# Fitting a nanobody to a peptidoglycan binding-like domain

A surface that mixes exposed aromatic rings with positive charges asks two things of a binder: nonpolar groups to cover the rings, and polar partners for any charges it shields from water. A peptidoglycan binding-like domain-containing protein from Flavonifractor poses this problem, here to a 125-residue nanobody. Nothing is measured in the laboratory: all structures and outcomes are computed predictions.

Target sequence: MYDWTPIPPGGRSAALQPAQAMFLELSQVLNGPQPGPVDGRHSGTSIQNVLWLQRMLGQAQTGVLDGPLFFRLAHLHRLCRRCGGT

Starting nanobody: QVQLVESGGGSVQAGGSLRLSCAASGQTSSVELYGWFRQAPGKEREGVAALIVHFSVPYYADSVKGRFTVSLDNAKNTVYLQMNSLKPEDTALYYCAATNDIPPDPPIASDFDYWGQGTQVTVSA

This is the structural model for those sequences.
Amino acid sequence: MYDWTPIPPGGRSAALQPAQAMFLELSQVLNGPQPGPVDGRHSGTSIQNVLWLQRMLGQAQTGVLDGPLFFRLAHLHRLCRRCGGT
Amino acid sequence: QVQLVESGGGSVQAGGSLRLSCAASGQTSSVELYGWFRQAPGKEREGVAALIVHFSVPYYADSVKGRFTVSLDNAKNTVYLQMNSLKPEDTALYYCAATNDIPPDPPIASDFDYWGQGTQVTVSA
Repeated sequence: MYDWTPIPPGGRSAALQPAQAMFLELSQVLNGPQPGPVDGRHSGTSIQNVLWLQRMLGQAQTGVLDGPLFFRLAHLHRLCRRCGGT
Repeated sequence: QVQLVESGGGSVQAGGSLRLSCAASGQTSSVELYGWFRQAPGKEREGVAALIVHFSVPYYADSVKGRFTVSLDNAKNTVYLQMNSLKPEDTALYYCAATNDIPPDPPIASDFDYWGQGTQVTVSA
């Protein structure tokens, strides 16, 4: 299992930055995710994007980013990259 | 097709360090995920670390976090596993693995298409 310390709403972690970058790229091709800063701060748009992902997956909407959820995000991001080659 | 060759294994005393290398060749531009696995005698193969190529995002098993670091040198198509603070329980045959996709869950061995032959790591008390 990926050993990300869970990042609750209001948290800060450099490990959040890849997730924020993935949401930013997803926001350019999907309507749910919104563009936001890639700064490692889990506030504002960062929280809303995690809630969106949790809702899409049918999970409890805690706003907490953990390792398993990050991998679901990375999977979705990979799928969108395969389709977005233009 | 991707070929993987591990190197850097050996014997070390507990508390020591080793760096494993995994040289990838072939269609390496298609690889999306690298993994390190290990298998001790009489045990099932277990995941140690993984690296998502996009943004170079690392993953670690709980038993090695804080001690091991995975990295990728894209210029050399080489994945590294830096192993610090080694323990006797880290003794195993270590495998490099690769695949062209990212599974929706933390990866397990069946998610990987390409495998190296393994390199032995032995940690003595």

Numbering runs sequentially along each chain and follows no antibody scheme. The target site combines an N-terminal loop (M1 to T5), a helical stretch from P18 to E25, and a helical face running from F70 and F71 to R78, R81 and R82. Every substitution is made in the nanobody and judged against the current lead, initially the starting sequence.

## Design 1: P103A

The binder's P103, in CDR3, only grazes target F71 and H75. With P103A, the binder is expected to bind far less avidly than the current lead. The model cannot place this variant reliably, so its contacts are unknown. The proline may matter more for supporting the loop than for touching the target.

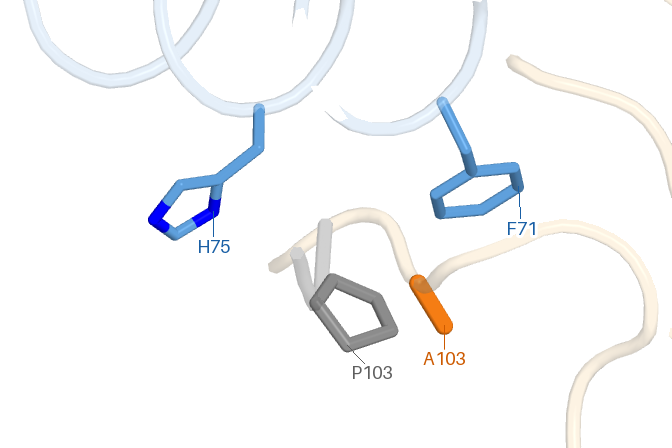
P103A, laid onto the earlier design's pose, with target F71 and H75; the old side chain is gray, the new one orange and target residues blue. These views use one predicted model apiece and draw its polar contacts as dashes; some don't hold up in repeat predictions, and the text doesn't count them.

## Design 2: D101S

In CDR3, D101 forms salt bridges with target R78 and R82. The predicted verdict on D101S is an impaired binder. Serine makes no lasting contact, and binder H54 loses its packing against target R81. The missing charge is an obvious suspect, but serine also changes the side chain's size and shape.

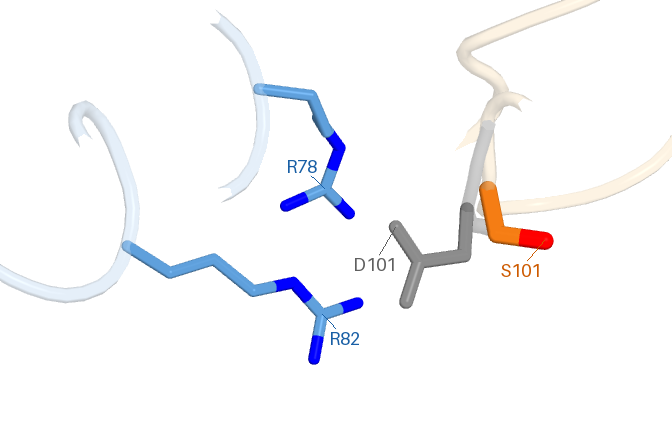
D101S with target R78 and R82.

## Design 3: P106S

P106, also in CDR3, brushes target F71. Relative to the current lead, P106S is predicted to make a poorer binder. Serine does not engage the target, and CDR2 contacts shift: binder P58 picks up target Y2 and W4, while binder Y59 trades target F70 for G67. A small polar group probably offers F71 less than a nonpolar ring does.

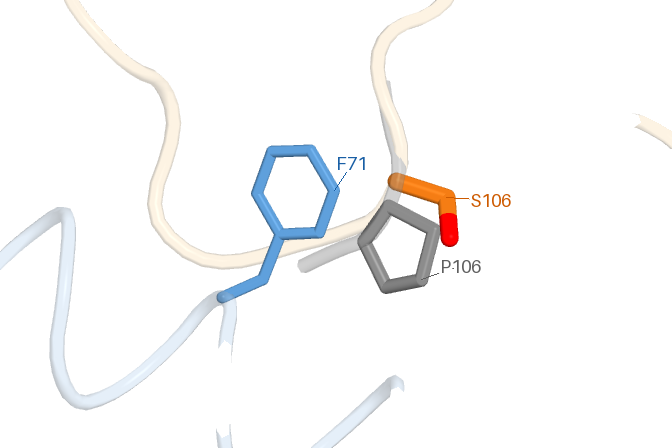
P106S with target F71.

## Design 4: H54Q

H54, in CDR2, rests against target H77 and R81. In the model, H54Q likely leaves complex formation unaffected. Glutamine hydrogen-bonds to R81, and binder F55 gains contact with target P18. The new interactions appear to offset the lost ring packing, and the lead keeps histidine.

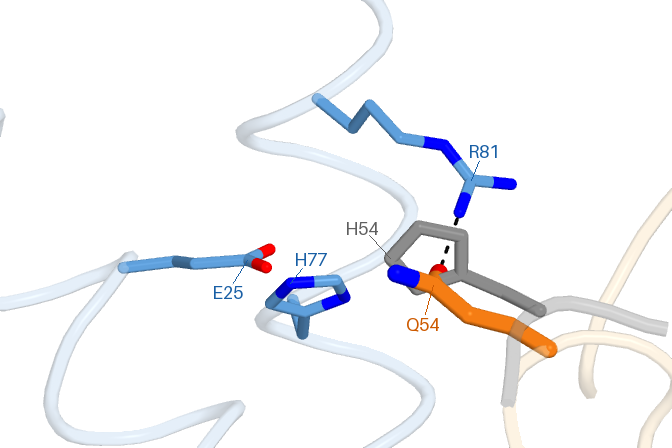
H54Q with target E25, H77 and R81.

## Design 5: N100H

The CDR3 residue N100 has a backbone hydrogen bond to target R78. The computed verdict on N100H is unchanged binding. Histidine retains the bond, as is plausible for an interaction made through the main chain.

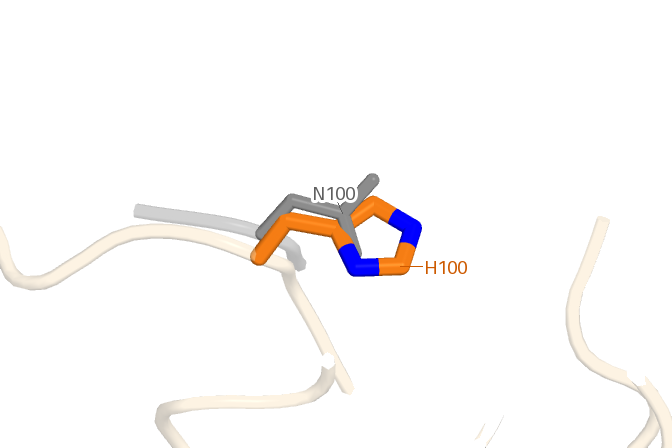
N100H, with no target residue close enough to be drawn.

## Design 6: Y59D

Y59, in CDR2, lies against the aromatic target residues Y2, F70 and F71. The Y59D binder is expected to bind as avidly as the current lead. Aspartate only skims target M1, Y2, W4 and F71. Despite its contacts, the tyrosine ring apparently brings little net benefit.

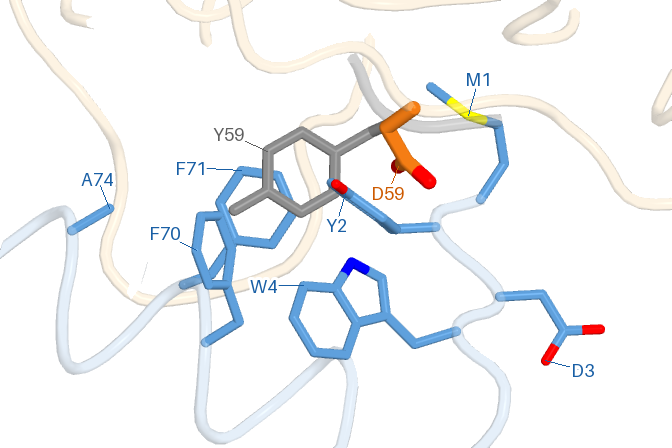
Y59D with target M1, Y2, D3, W4, F70, F71 and A74.

## Design 7: P103F

P103F replaces the proline that lightly touches target F71 and H75. The variant is predicted to be an equivalent binder. Phenylalanine makes similarly faint contacts, although binder I102 loses its packing with F71 and its backbone hydrogen bond to H75. Since alanine fares so poorly, bulk may be able to stand in for proline's rigidity.

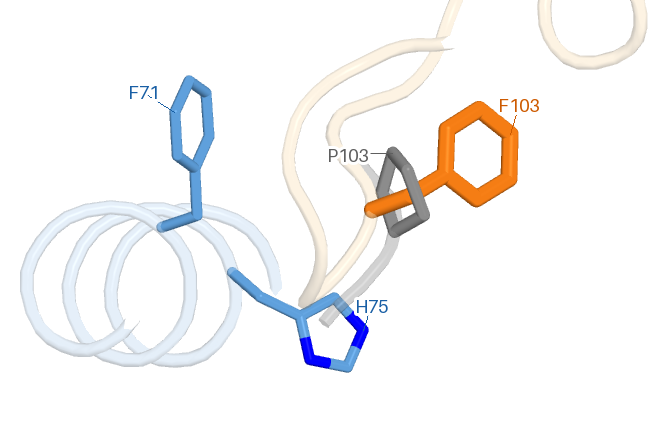
P103F with target F71 and H75.

## Design 8: Y59E

Y59E puts glutamate in place of the tyrosine that meets target Y2, F70 and F71. Relative to the current lead, the modelled result is an equivalent binder. Glutamate lies along Y2 and F71 and hydrogen-bonds to target W4, while binder I102 loses contact with F71. Both acids are thus tolerated at this position, without advantage.

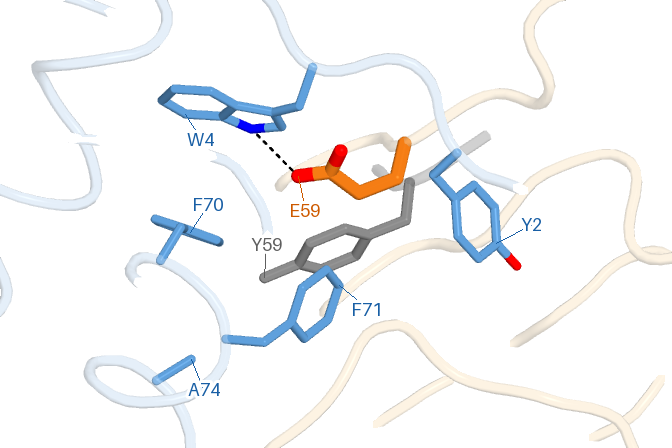
Y59E with target Y2, W4, F70, F71 and A74.

## Design 9: P58W

P58, in CDR2, has no persistent contact with the target. P58W is predicted to disfavor complex formation strongly. Tryptophan finds no partner either, but its neighbors change: binder H54 loses target H77, and binder F55 exchanges target A21 for H77. The likely cause is indirect, with a bulky residue disturbing a loop shape that proline helps maintain.

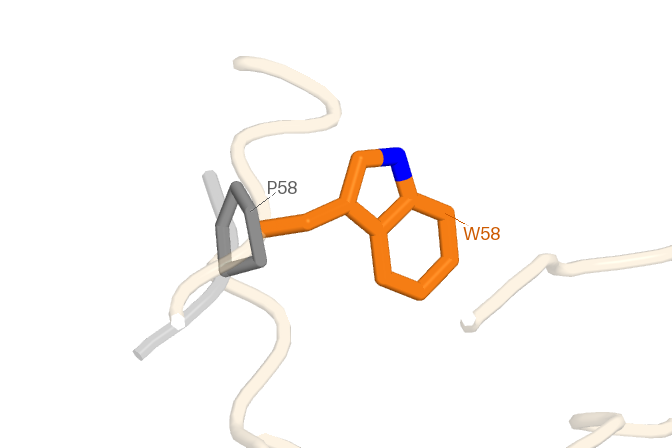
P58W, with no target residue near enough to be shown.

## Design 10: D105N

D105 in CDR3 makes glancing contact with target F71 and R72. For D105N, the predicted verdict is unchanged binding. Asparagine skims only F71, and the backbone hydrogen bond from binder P104 to R72 disappears. Neither that bond nor the negative charge seems essential.

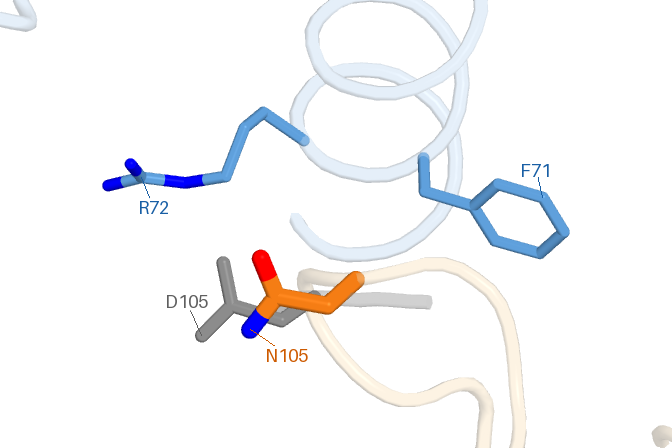
D105N with target F71 and R72.

## Design 11: D101N

D101N swaps the aspartate paired with target R78 and R82 for its neutral amide. This binder should, by prediction, bind as avidly as the current lead. Asparagine forms no salt bridge or other stable contact, so lost charge alone cannot explain the serine result. The shape shared by aspartate and asparagine may be what the loop needs.

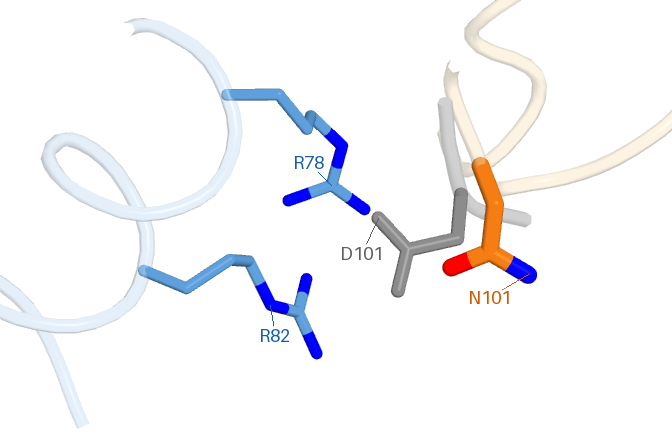
D101N with target R78 and R82.

## Design 12: P107A

The ring of P107, in CDR3, sits against target F71. P107A yields a severely impaired binder in the model. Alanine fails to hold that contact, binder P104 loses its backbone bond to target R72, and binder H54 leaves target H77. Proline probably both covers the aromatic ring and steadies the loop.

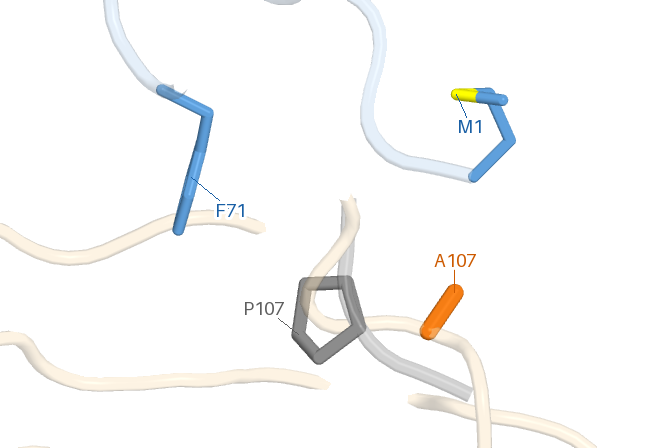
P107A with target M1 and F71.

## Design 13: N100Q

N100Q lengthens the residue whose backbone hydrogen-bonds to target R78. Compared with the current lead, it is predicted to give an equivalent binder. The bond survives, though binder Y59 loses contact with target F70. As with histidine, the main chain appears to do the work.

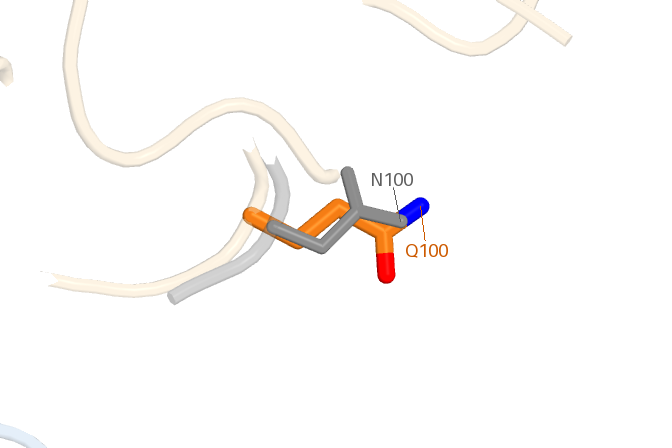
N100Q, with no target residue within drawing range.

## Design 14: P103T

P103T places threonine where proline grazes target F71 and H75. The substitution likely disfavors formation of the modelled complex. Threonine keeps those light contacts, and binder I102 loses its backbone bond to H75. Phenylalanine loses the same bond without penalty, so that loss is not a sufficient explanation. Threonine may offer too little of either rigidity or bulk.

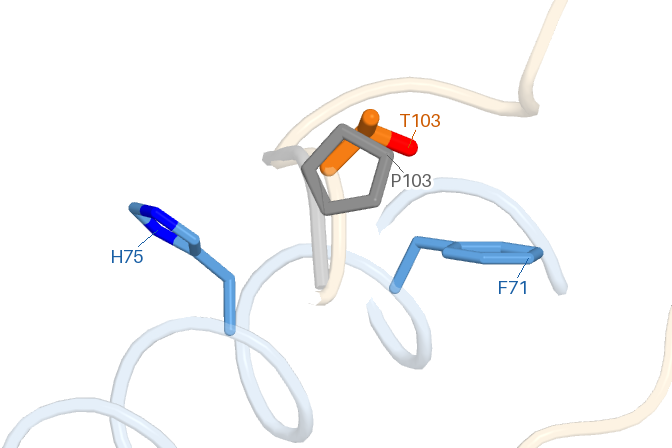
P103T with target F71 and H75.

## Design 15: Y59I

Y59I introduces a branched aliphatic chain where tyrosine contacts target Y2, F70 and F71. The predicted verdict is improved binding, and this design becomes the current lead. Isoleucine nestles against Y2 and F71 but gives up F70, and binder I102 loses F71. Glutamate reaches the same rings without benefit, which suggests that a compact, wholly nonpolar side chain suits them better than tyrosine or an acid.

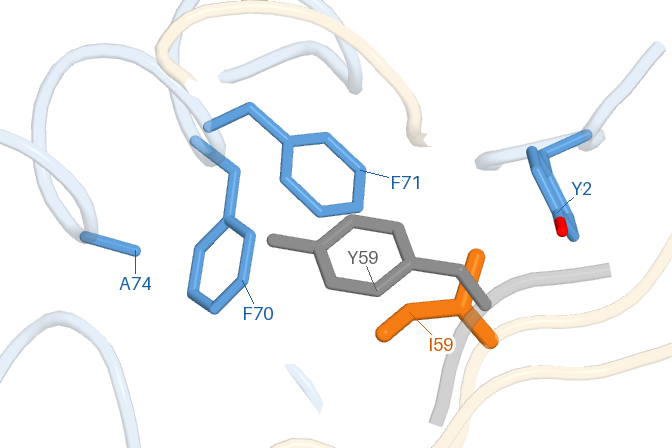
Y59I with target Y2, F70, F71 and A74.

## Design 16: I102L

In the current lead, I102 of CDR3 fits against target A74, H75 and R78, with a backbone hydrogen bond to H75. With I102L, the binder is expected to bind far less avidly. Leucine keeps A74, R78 and the hydrogen bond, but loses the H75 packing, and binder P104 loses its backbone bond to target R72. Because these side chains are isomers, shape is the probable cause: branching next to the backbone may suit both the helix surface and the loop.

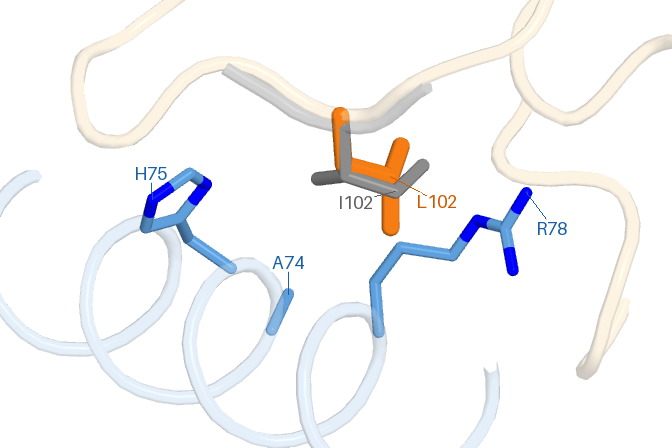
I102L with target A74, H75 and R78.

## Design 17: P106Y

With isoleucine now at position 59, binder P106 rests against target F71. P106Y is predicted to give an improved binder and becomes the current lead. Tyrosine contacts target Y2, G67, P68 and F71, and binder P107 gains a backbone hydrogen bond to Y2. The broad ring seems to span the target's N-terminal loop and adjacent helix, covering surface beyond the reach of proline or serine.

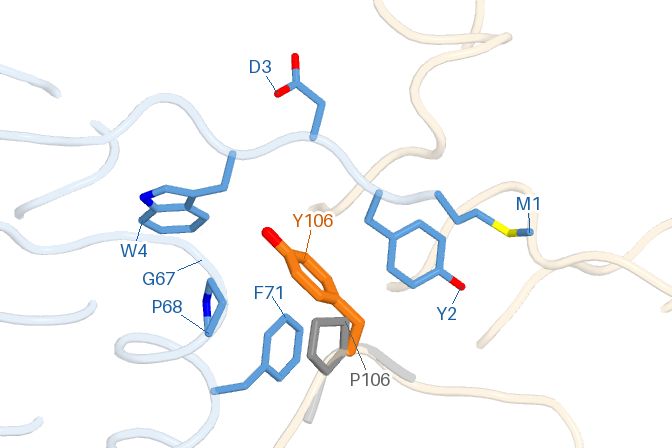
P106Y with target M1, Y2, D3, W4, G67, P68 and F71.

## Design 18: P104D

P104, in CDR3, lies against target H75. Relative to the current lead, P104D makes an equivalent binder in the model and is not carried forward. Aspartate touches both H75 and target R72, but forms no salt bridge. The added contact may simply offset the loss of proline's rigidity.

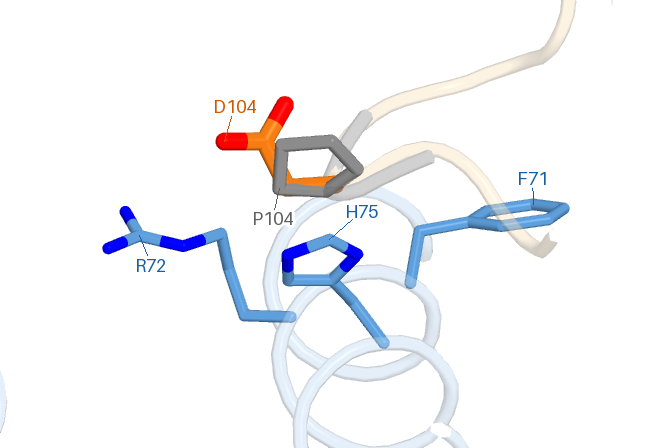
P104D with target F71, R72 and H75.

## The resulting nanobody

The best design overall is design 17, which carries Y59I and P106Y. It is predicted to bind far better than the starting nanobody, although the modelled interface is only moderately confident.

Final sequence: QVQLVESGGGSVQAGGSLRLSCAASGQTSSVELYGWFRQAPGKEREGVAALIVHFSVPIYADSVKGRFTVSLDNAKNTVYLQMNSLKPEDTALYYCAATNDIPPDYPIASDFDYWGQGTQVTVSA

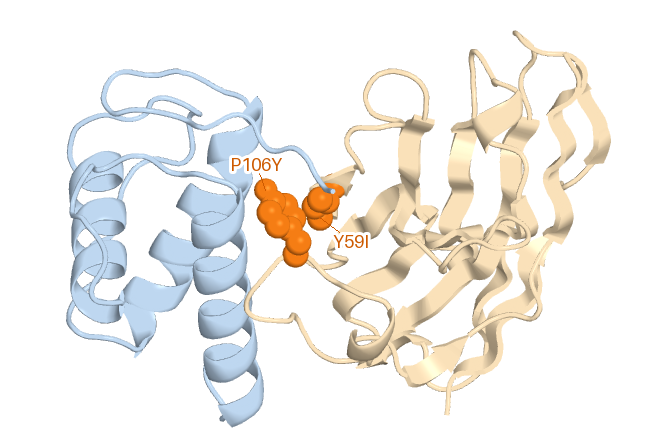
The whole final complex, with the target pale blue, the binder pale orange and side chains that differ from the start shown as orange spheres.

## What the target asks of a binder

The predictions favor nonpolar coverage of target Y2 and F71, supplied by a compact isoleucine at binder position 59, a broad tyrosine at 106 and proline at 107. Against target A74, H75 and R78, they favor isoleucine at 102 over even its isomer leucine.

Other contacts complete the modelled interface but are untested by substitution. Binder I52, F55 and V57 cover target P18, A21, M22 and F70, binder E32 pairs with target R78 and R81, and framework residues Y60, D62 and K65 meet the target's N-terminal loop.

The polar positions tested are more forgiving. Binder position 54 accepts histidine or glutamine, 100 accepts asparagine, histidine or glutamine, and 101 and 105 accept aspartate or asparagine. Position 104 takes aspartate as well as proline.

The predictions argue against serine at 101 or 106, alanine or threonine at 103, alanine at 107 and tryptophan at 58. Binder P58 and P103 touch the target little or not at all, yet probably help shape the loops that do, so sparse contact is no guarantee that a residue can be freely replaced.